# Mutations in a minibinder against a Portibacter DUF2383 protein

The binder covers a mostly helical surface of a DUF2383 domain-containing protein from Portibacter, where a strip of aliphatic and aromatic side chains runs between charged residues. The starting design, a 92-residue minibinder, meets this surface mainly through its second helix, with further contacts from helices 3 and 4. All structures and changes in binding described here come from computation, not experiment.

Target sequence: MDTIEIRSVLQDLIIRLKDAEEGFTTIANGTRDVKLEKWCRKFAEDRHEMHSELEEYSQSLSGDPTVKTSILGEMHRLFINFKLNFVDSDIPGLVDEIERGASKLLKDYENALASVELPTDILSTFISHKTVIEVELERMLEMKKNYLTPK

Starting design: MNEELKKKVENISDDDKEEFAYILDYMGEYGLSVDEIVKLILKRMGDDTELLLELILVLEVIAESPLESISKKAKKTIKKIVKQLEKYLKEN

The predicted pose of the binder on its target:
């Protein structure tokens, strides 16, 4: 088991989780839809808890400083603001971007689980995070249907 | 400094390169000109020279990438964006 490999995997996931947290926060701050705002704030809180847990593991392994968001994350937030400002009231389109981001994050976790041998407590944490993201993805799909279906 | 940043940028995954290209292509297909896309980038990042330099280097890597999933049209647009961002850096 290589501590450098585990630390690299943790840092990559921490960056992705921080980018996701800031993405959900950007949507929540920009939308006028009360339900979308509440869901995005909950999703952002969950991403915050997830990267905080991974930061604790990373710190215990090496004492590394916290990592920052990525340039791709900055581009995603630019893109979200573009949609909020130019593609007005497109809730299904915003939910599509949320779903795409969650699916990519699940793939990142699956790749991490397949690529490196993890200690049991880190492994169970990754599986727990995957489960939460999967449940939230189903909520995103339900939200999309509600906005597309006439009441 | 530039060498450290170049090494970081060269390690960007193909998935991330495709994501950058997707975002820029979407805005262009929606109808934004290169000038308008650059204005959005500068509004967000124009005060952070280090961040803007990192973006330029990433976009250069994408524009020269052999990835066929990124169209020649998208790469041409990215090269135009890079030129305008470089001009901004030299003038500011």
């Amino acid at each position: 088991m290589d501590t450098i490999e585990i630390r690299s995997v943790l840092q990559d996931l921490i960056i992705r989780l921080k980018d996701a947290e800031e993405g959900f926060t950007t949507i929540a701050n920009g939308t006028r839809d009360v339900k979308l705002e509440k869901w995005c704030r909950k999703f952002a809180e969950d991403r915050h808890e997830m990267h905080s847990e991974l930061e604790e593991y990373s710190q215990s392994l090496s004492g590394d400083p916290t990592v920052k968001t990525s340039i791709l994350g900055e581009m995603h937030r630019l893109f979200i603001n573009f949609k909020l400002n130019f593609v007005d009231s497109d809730i299904p389109g915003l939910v599509d971007e949320i779903e795409r981001g969650a699916s990519k994050l699940l793939k990142d976790y699956e790749n991490a689980l397949a690529s490196v041998e993890l200690p049991t407590d880190i492994l169970s944490t990754f599986i727990s995070h995957k489960t939460v993201i999967e449940v939230e993805l189903e909520r995103m799909l339900e939200m999309k249907k509600n906005y597309l279906t006439p009441k | 400094m530039n060498e450290e940043l170049k090494k970081k940028v060269e390690n960007i995954s193909d998935d991330d390169k495709e994501e950058f290209a997707y975002i820029l292509d979407y805005m262009g297909e929606y109808g934004l000109s290169v000038d308008e896309i650059v204005k959005l980038i500068l509004k967000r990042m124009g005060d952070d020279t280090e961040l803007l330099l990192e973006l330029i280097l990433v976009l250069e890597v994408i524009a020269e990438s052999p990835l066929e999933s990124i169209s020649k049209k998208a790469k041409k647009t990215i090269k135009k964006i890079v030129k305008q961002l470089e001009k901004y850096l030299k003038e500011n």

Each trial mutates the working design, meaning the best design so far, and is compared with it.

## Trial 1: I23M

I23M is expected to leave affinity about the same and is not kept. In helix 2, methionine lies against target M75, H76 and F79, just as isoleucine does, while binder E19 loses its packing against target H76.

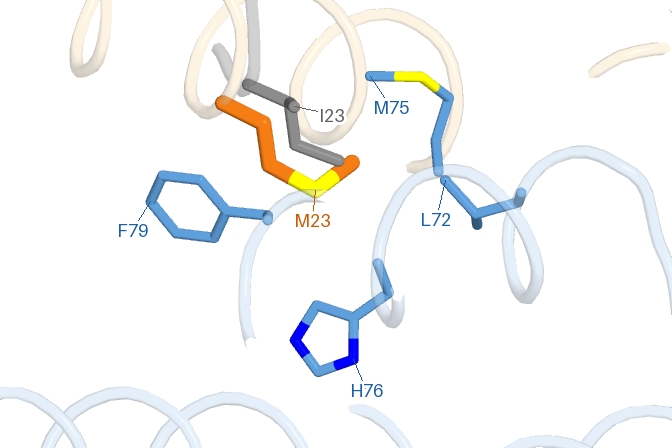
I23M is shown with the old side chain in gray, the new one in orange and target L72, M75, H76 and F79 in blue. The close-ups each come from a single predicted structure, whose polar contacts are dashed; the description keeps to bonds found in a majority of the models.

## Trial 2: L40I/R44K/E54D

L40I/R44K/E54D is expected to reduce affinity and is dropped. Beforehand, binder L40 and R44 in helix 3 touch target L78, R44 forms a salt bridge with target E74, and binder E54 in helix 4 rests on target I71. The variant cannot be placed reliably on the target, so the cost of these conservative mutations is unexplained.

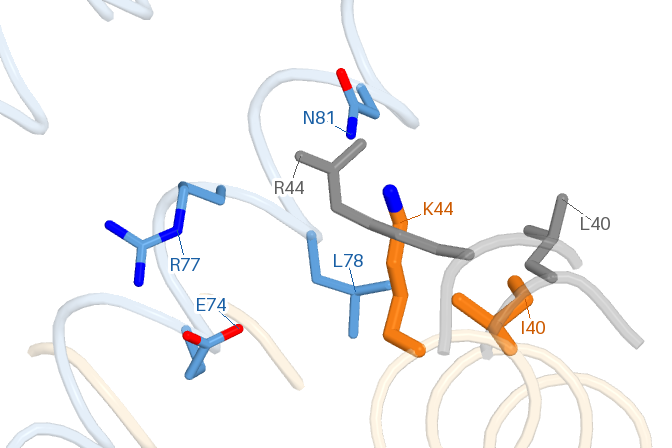
R44K and L40I appear beside target E74, R77, L78 and N81.

## Trial 3: E19D/L51K/I56V

The E19D/L51K/I56V variant is expected to be a stronger binder and becomes the working design. In helix 2, the shorter D19 gives up target H76, keeps target L72 and the salt bridge to R100, and gains packing and a salt bridge with target K104. In helix 4, K51 still touches target I71 and adds a salt bridge to target E74. Binder position 56 has no lasting contact either way. Better charge pairing plausibly explains the gain, though no single mutation can be credited.

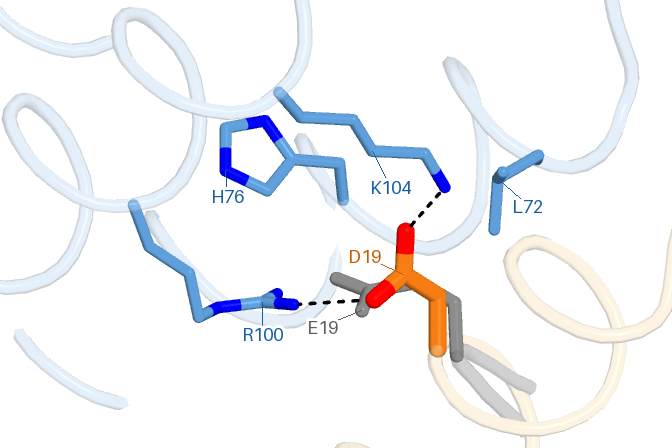
E19D is shown with target L72, H76, R100 and K104.

## Trial 4: Y26W/L32K

Y26W/L32K is expected to reduce affinity sharply and is discarded. Binder Y26 in helix 2 lies against target F79, F82 and K83, and binder L32, in a loop, also touches F82. No dependable model of the new complex emerges, but a larger ring or an added charge may fit this aromatic patch poorly.

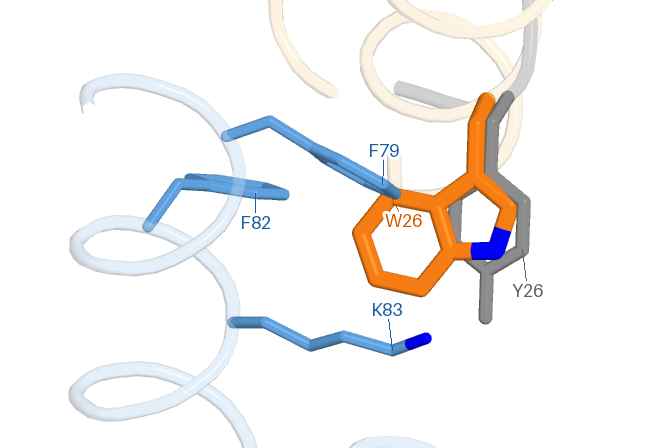
Y26W appears with target F79, F82 and K83.

## Trial 5: F20R/K51R

With F20R/K51R, the design is expected to be a much weaker binder, and neither mutation is kept. Binder F20 in helix 2 normally covers target I71, L72 and M75, while binder K51 pairs with target E74. The new contacts are uncertain. Putting a charge on that hydrophobic patch seems a likelier cause than exchanging one basic residue for another.

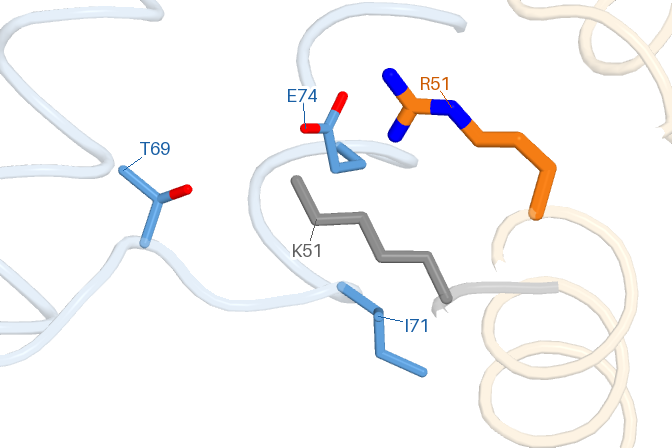
K51R, with the variant overlaid on the earlier design's pose, is shown near target T69, I71 and E74.

## Trial 6: M45P

M45P is expected to reduce affinity greatly, so the working design stands. The methionine contacts target E74 and M75, and the variant has no reliable binding geometry. Proline lacks both methionine's reach and a backbone amide hydrogen, so it may remove packing and distort helix 3.

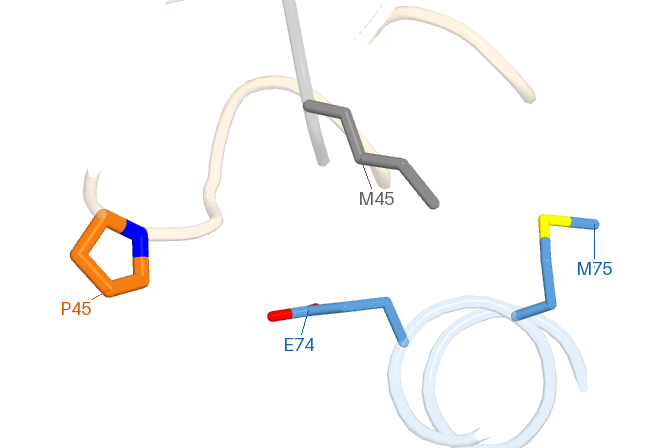
M45P, superimposed on the earlier design's pose, appears with target E74 and M75.

## Trial 7: D15Q/Y30W

D15Q/Y30W is expected to give a weaker binder and is set aside. At one end of helix 2, neutral Q15 loses the salt bridge to target K107. At the other, W30 still meets target F82, F86 and V87 but loses tyrosine's hydrogen bond to the F86 backbone. Either polar loss could account for the result.

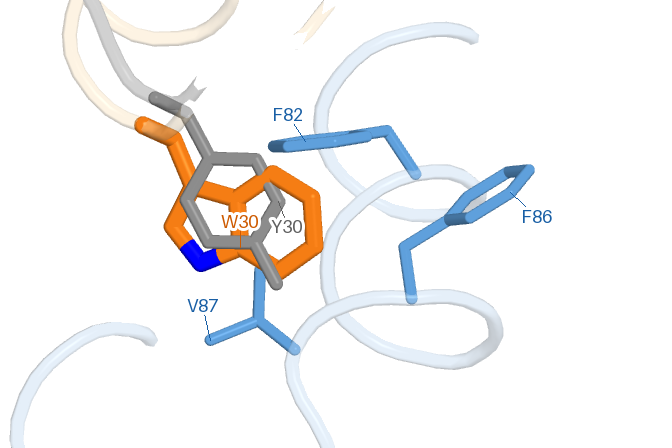
Y30W is shown beside target F82, F86 and V87.

## Trial 8: D19T/I41Q/M45Y

D19T/I41Q/M45Y is expected to reduce affinity substantially and is not adopted. The variant's placement is unresolved, leaving only the old contacts as a guide. Threonine lacks the charge with which binder D19 pairs with target R100 and K104. In helix 3, glutamine brings a polar group to the contact with target L78, and tyrosine adds bulk near target E74 and M75. Any of these may contribute.

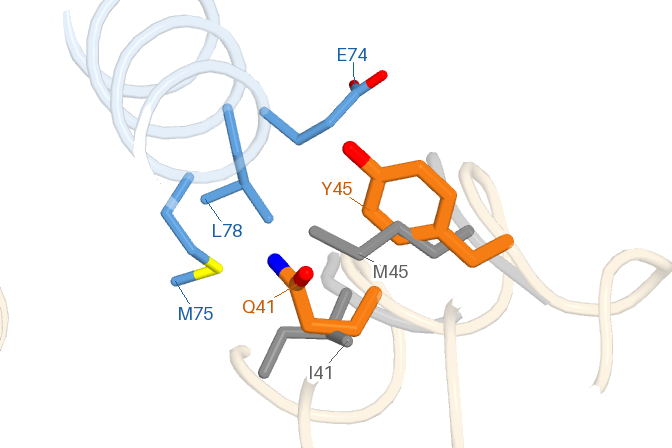
M45Y and I41Q, overlaid on the earlier design's pose, appear with target E74, M75 and L78.

## Trial 9: L24F

With L24F, predicted affinity is essentially unchanged, and leucine stays. Both side chains reach from helix 2 to target M75 alone, so the ring finds no additional partner.

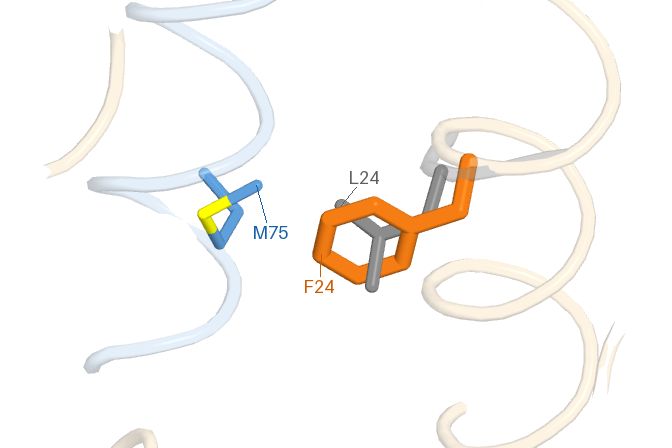
L24F is shown next to target M75.

## Trial 10: I23Y/I41F/E54V

The I23Y/I41F/E54V variant is expected to be a weaker binder and is dropped. Binder Y23 adds a contact with target H76, binder F41 adds target M75, and binder V54 stays on target I71. Elsewhere, however, binder D19, M27 and M45 lose their packing against target L72, F79 and E74, respectively. The larger rings may disturb the fit of their neighbors.

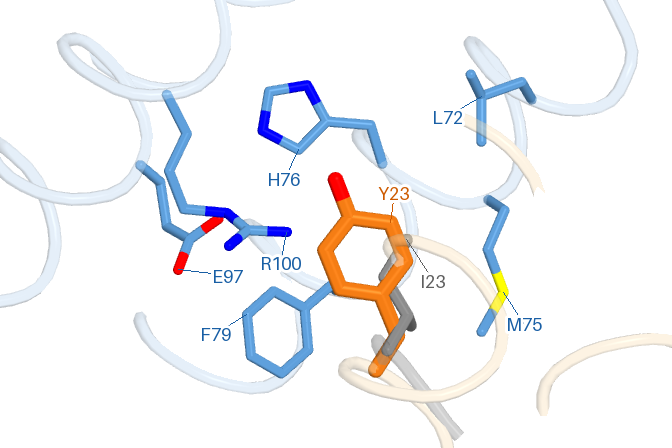
I23Y appears among target L72, M75, H76, F79, E97 and R100.

## Trial 11: R44A/A74L

R44A/A74L is expected to enhance affinity, and both mutations are carried forward. Binder A44 still touches target L78 but gives up arginine's salt bridge and backbone hydrogen bond to target E74. It also removes a positive charge that sat against target R77, and relief of that repulsion may outweigh the losses. Binder position 74, in helix 5, has no persistent target contact before or after, though an indirect contribution cannot be excluded.

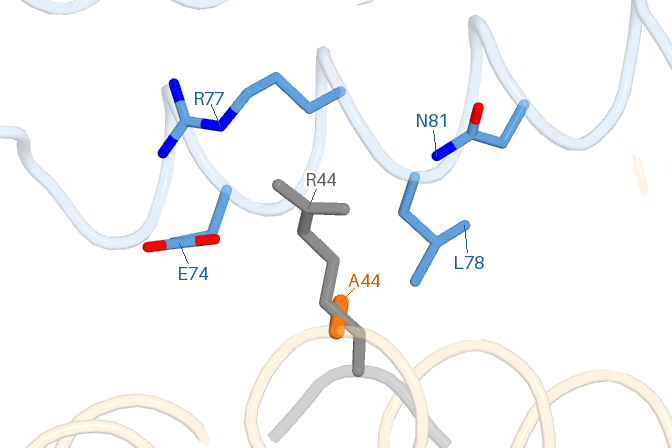
R44A is shown with target E74, R77, L78 and N81.

## Trial 12: E54D/L55F

E54D/L55F is expected to make a far weaker binder and is discarded. Both helix 4 positions still touch target I71, and F55 retains target M75. In helix 2, however, binder D19, I23 and Y26 lose contact with target L72, H76 and K83, respectively. Reshaping helix 4 may shift how the whole binder sits.

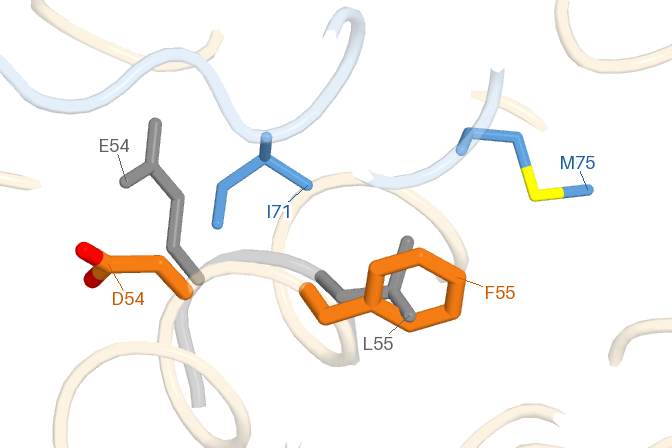
L55F and E54D appear beside target I71 and M75.

## Trial 13: D19E/M45H

D19E/M45H is expected to reduce affinity, leaving the working design unchanged. Binder E19 regains its hydrogen bond to target H76 but loses both packing and charge pairing with target K104. Binder H45 keeps target E74 and loses M75. The result is consistent with a preference for aspartate at binder position 19, although the histidine could equally be responsible.

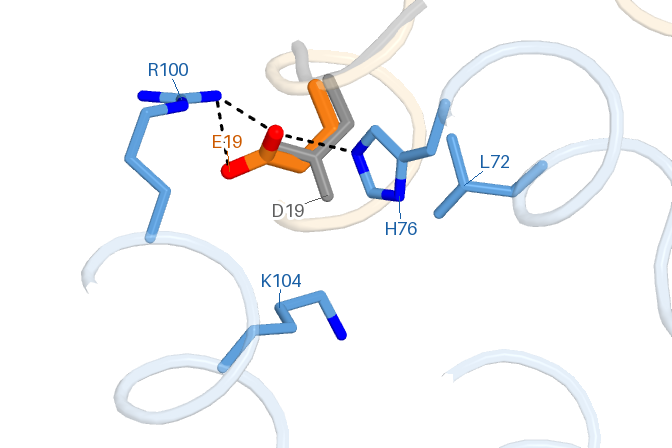
D19E is shown with target L72, H76, R100 and K104.

## Trial 14: F20M/Y22L/M45H

F20M/Y22L/M45H is expected to reduce affinity steeply and is not kept. Binder M20 retains phenylalanine's partners, but L22 in helix 2 loses tyrosine's contacts with target F79 and R100, and binder H45 again loses target M75. Binder D15 and D19 also separate from target K107 and L72, respectively. Thinner packing along helix 2 is a plausible contributor.

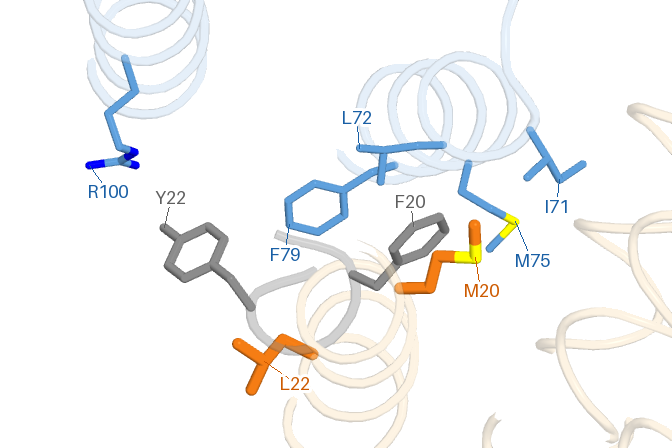
F20M and Y22L appear with target I71, L72, M75, F79 and R100.

## Trial 15: I23M

On the present working design, I23M is expected to enhance affinity and is retained. Methionine touches the same target residues as isoleucine: M75, H76 and F79. Meanwhile, binder D19 loses its salt bridge to target K104, and binder M45 and L55 lose target M75. These contacts do not explain the gain. The contrast with trial 1 suggests that the effect depends on the mutations acquired in between.

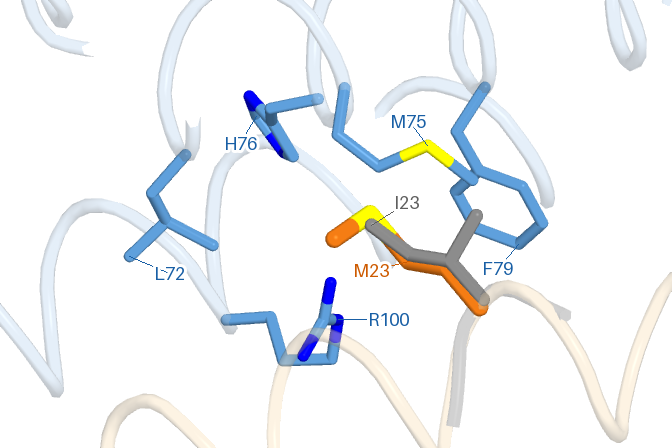
I23M is shown among target L72, M75, H76, F79 and R100.

## The final design

The best design carries E19D/I23M/R44A/L51K/I56V/A74L. It is expected to be a much stronger binder than the starting design, and its interface is modelled with confidence.

Final sequence: MNEELKKKVENISDDDKEDFAYMLDYMGEYGLSVDEIVKLILKAMGDDTEKLLELVLVLEVIAESPLESISKKLKKTIKKIVKQLEKYLKEN

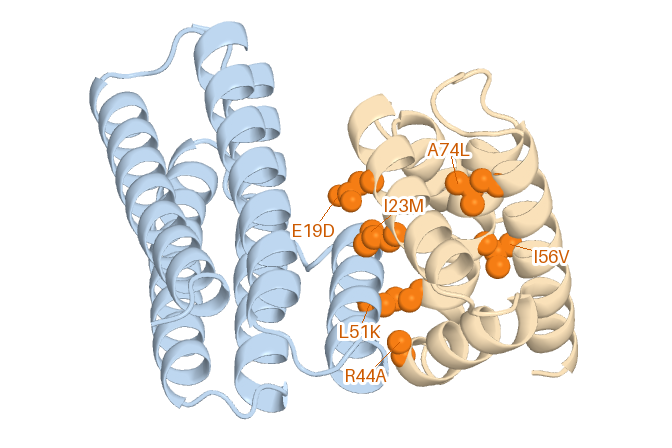
The whole final complex shows the target in pale blue and the binder in pale orange, with side chains that differ from the start as orange spheres.

## What this target wants from a binder

The predictions favor a hydrophobic helix along the target strip from I71 to V87. Binder F20, Y22, Y26 and Y30 supply aromatic rings, with Y30 also hydrogen bonding to the target backbone, and flexible M23 and M27 lie between them. Binder L32, L40, I41, M45 and L55 add nonpolar packing alongside.

At the edges, the favored designs match the target's charges. Binder aspartates 15, 16 and 19 face target K107, R16, K104 and R100, binder K51 pairs with target E74, and a small, neutral residue at binder position 44 avoids a like charge near target R77.

The predictions disfavor proline at binder position 45. They also disfavor variants that put charged or polar groups at binder positions 20, 32 or 41, remove the acids at 15 or 19, replace the interface tyrosines, shorten E54, or add rings at 23, 41, 45 or 55. Those mutations were tried only in combinations, so each individual warning is tentative.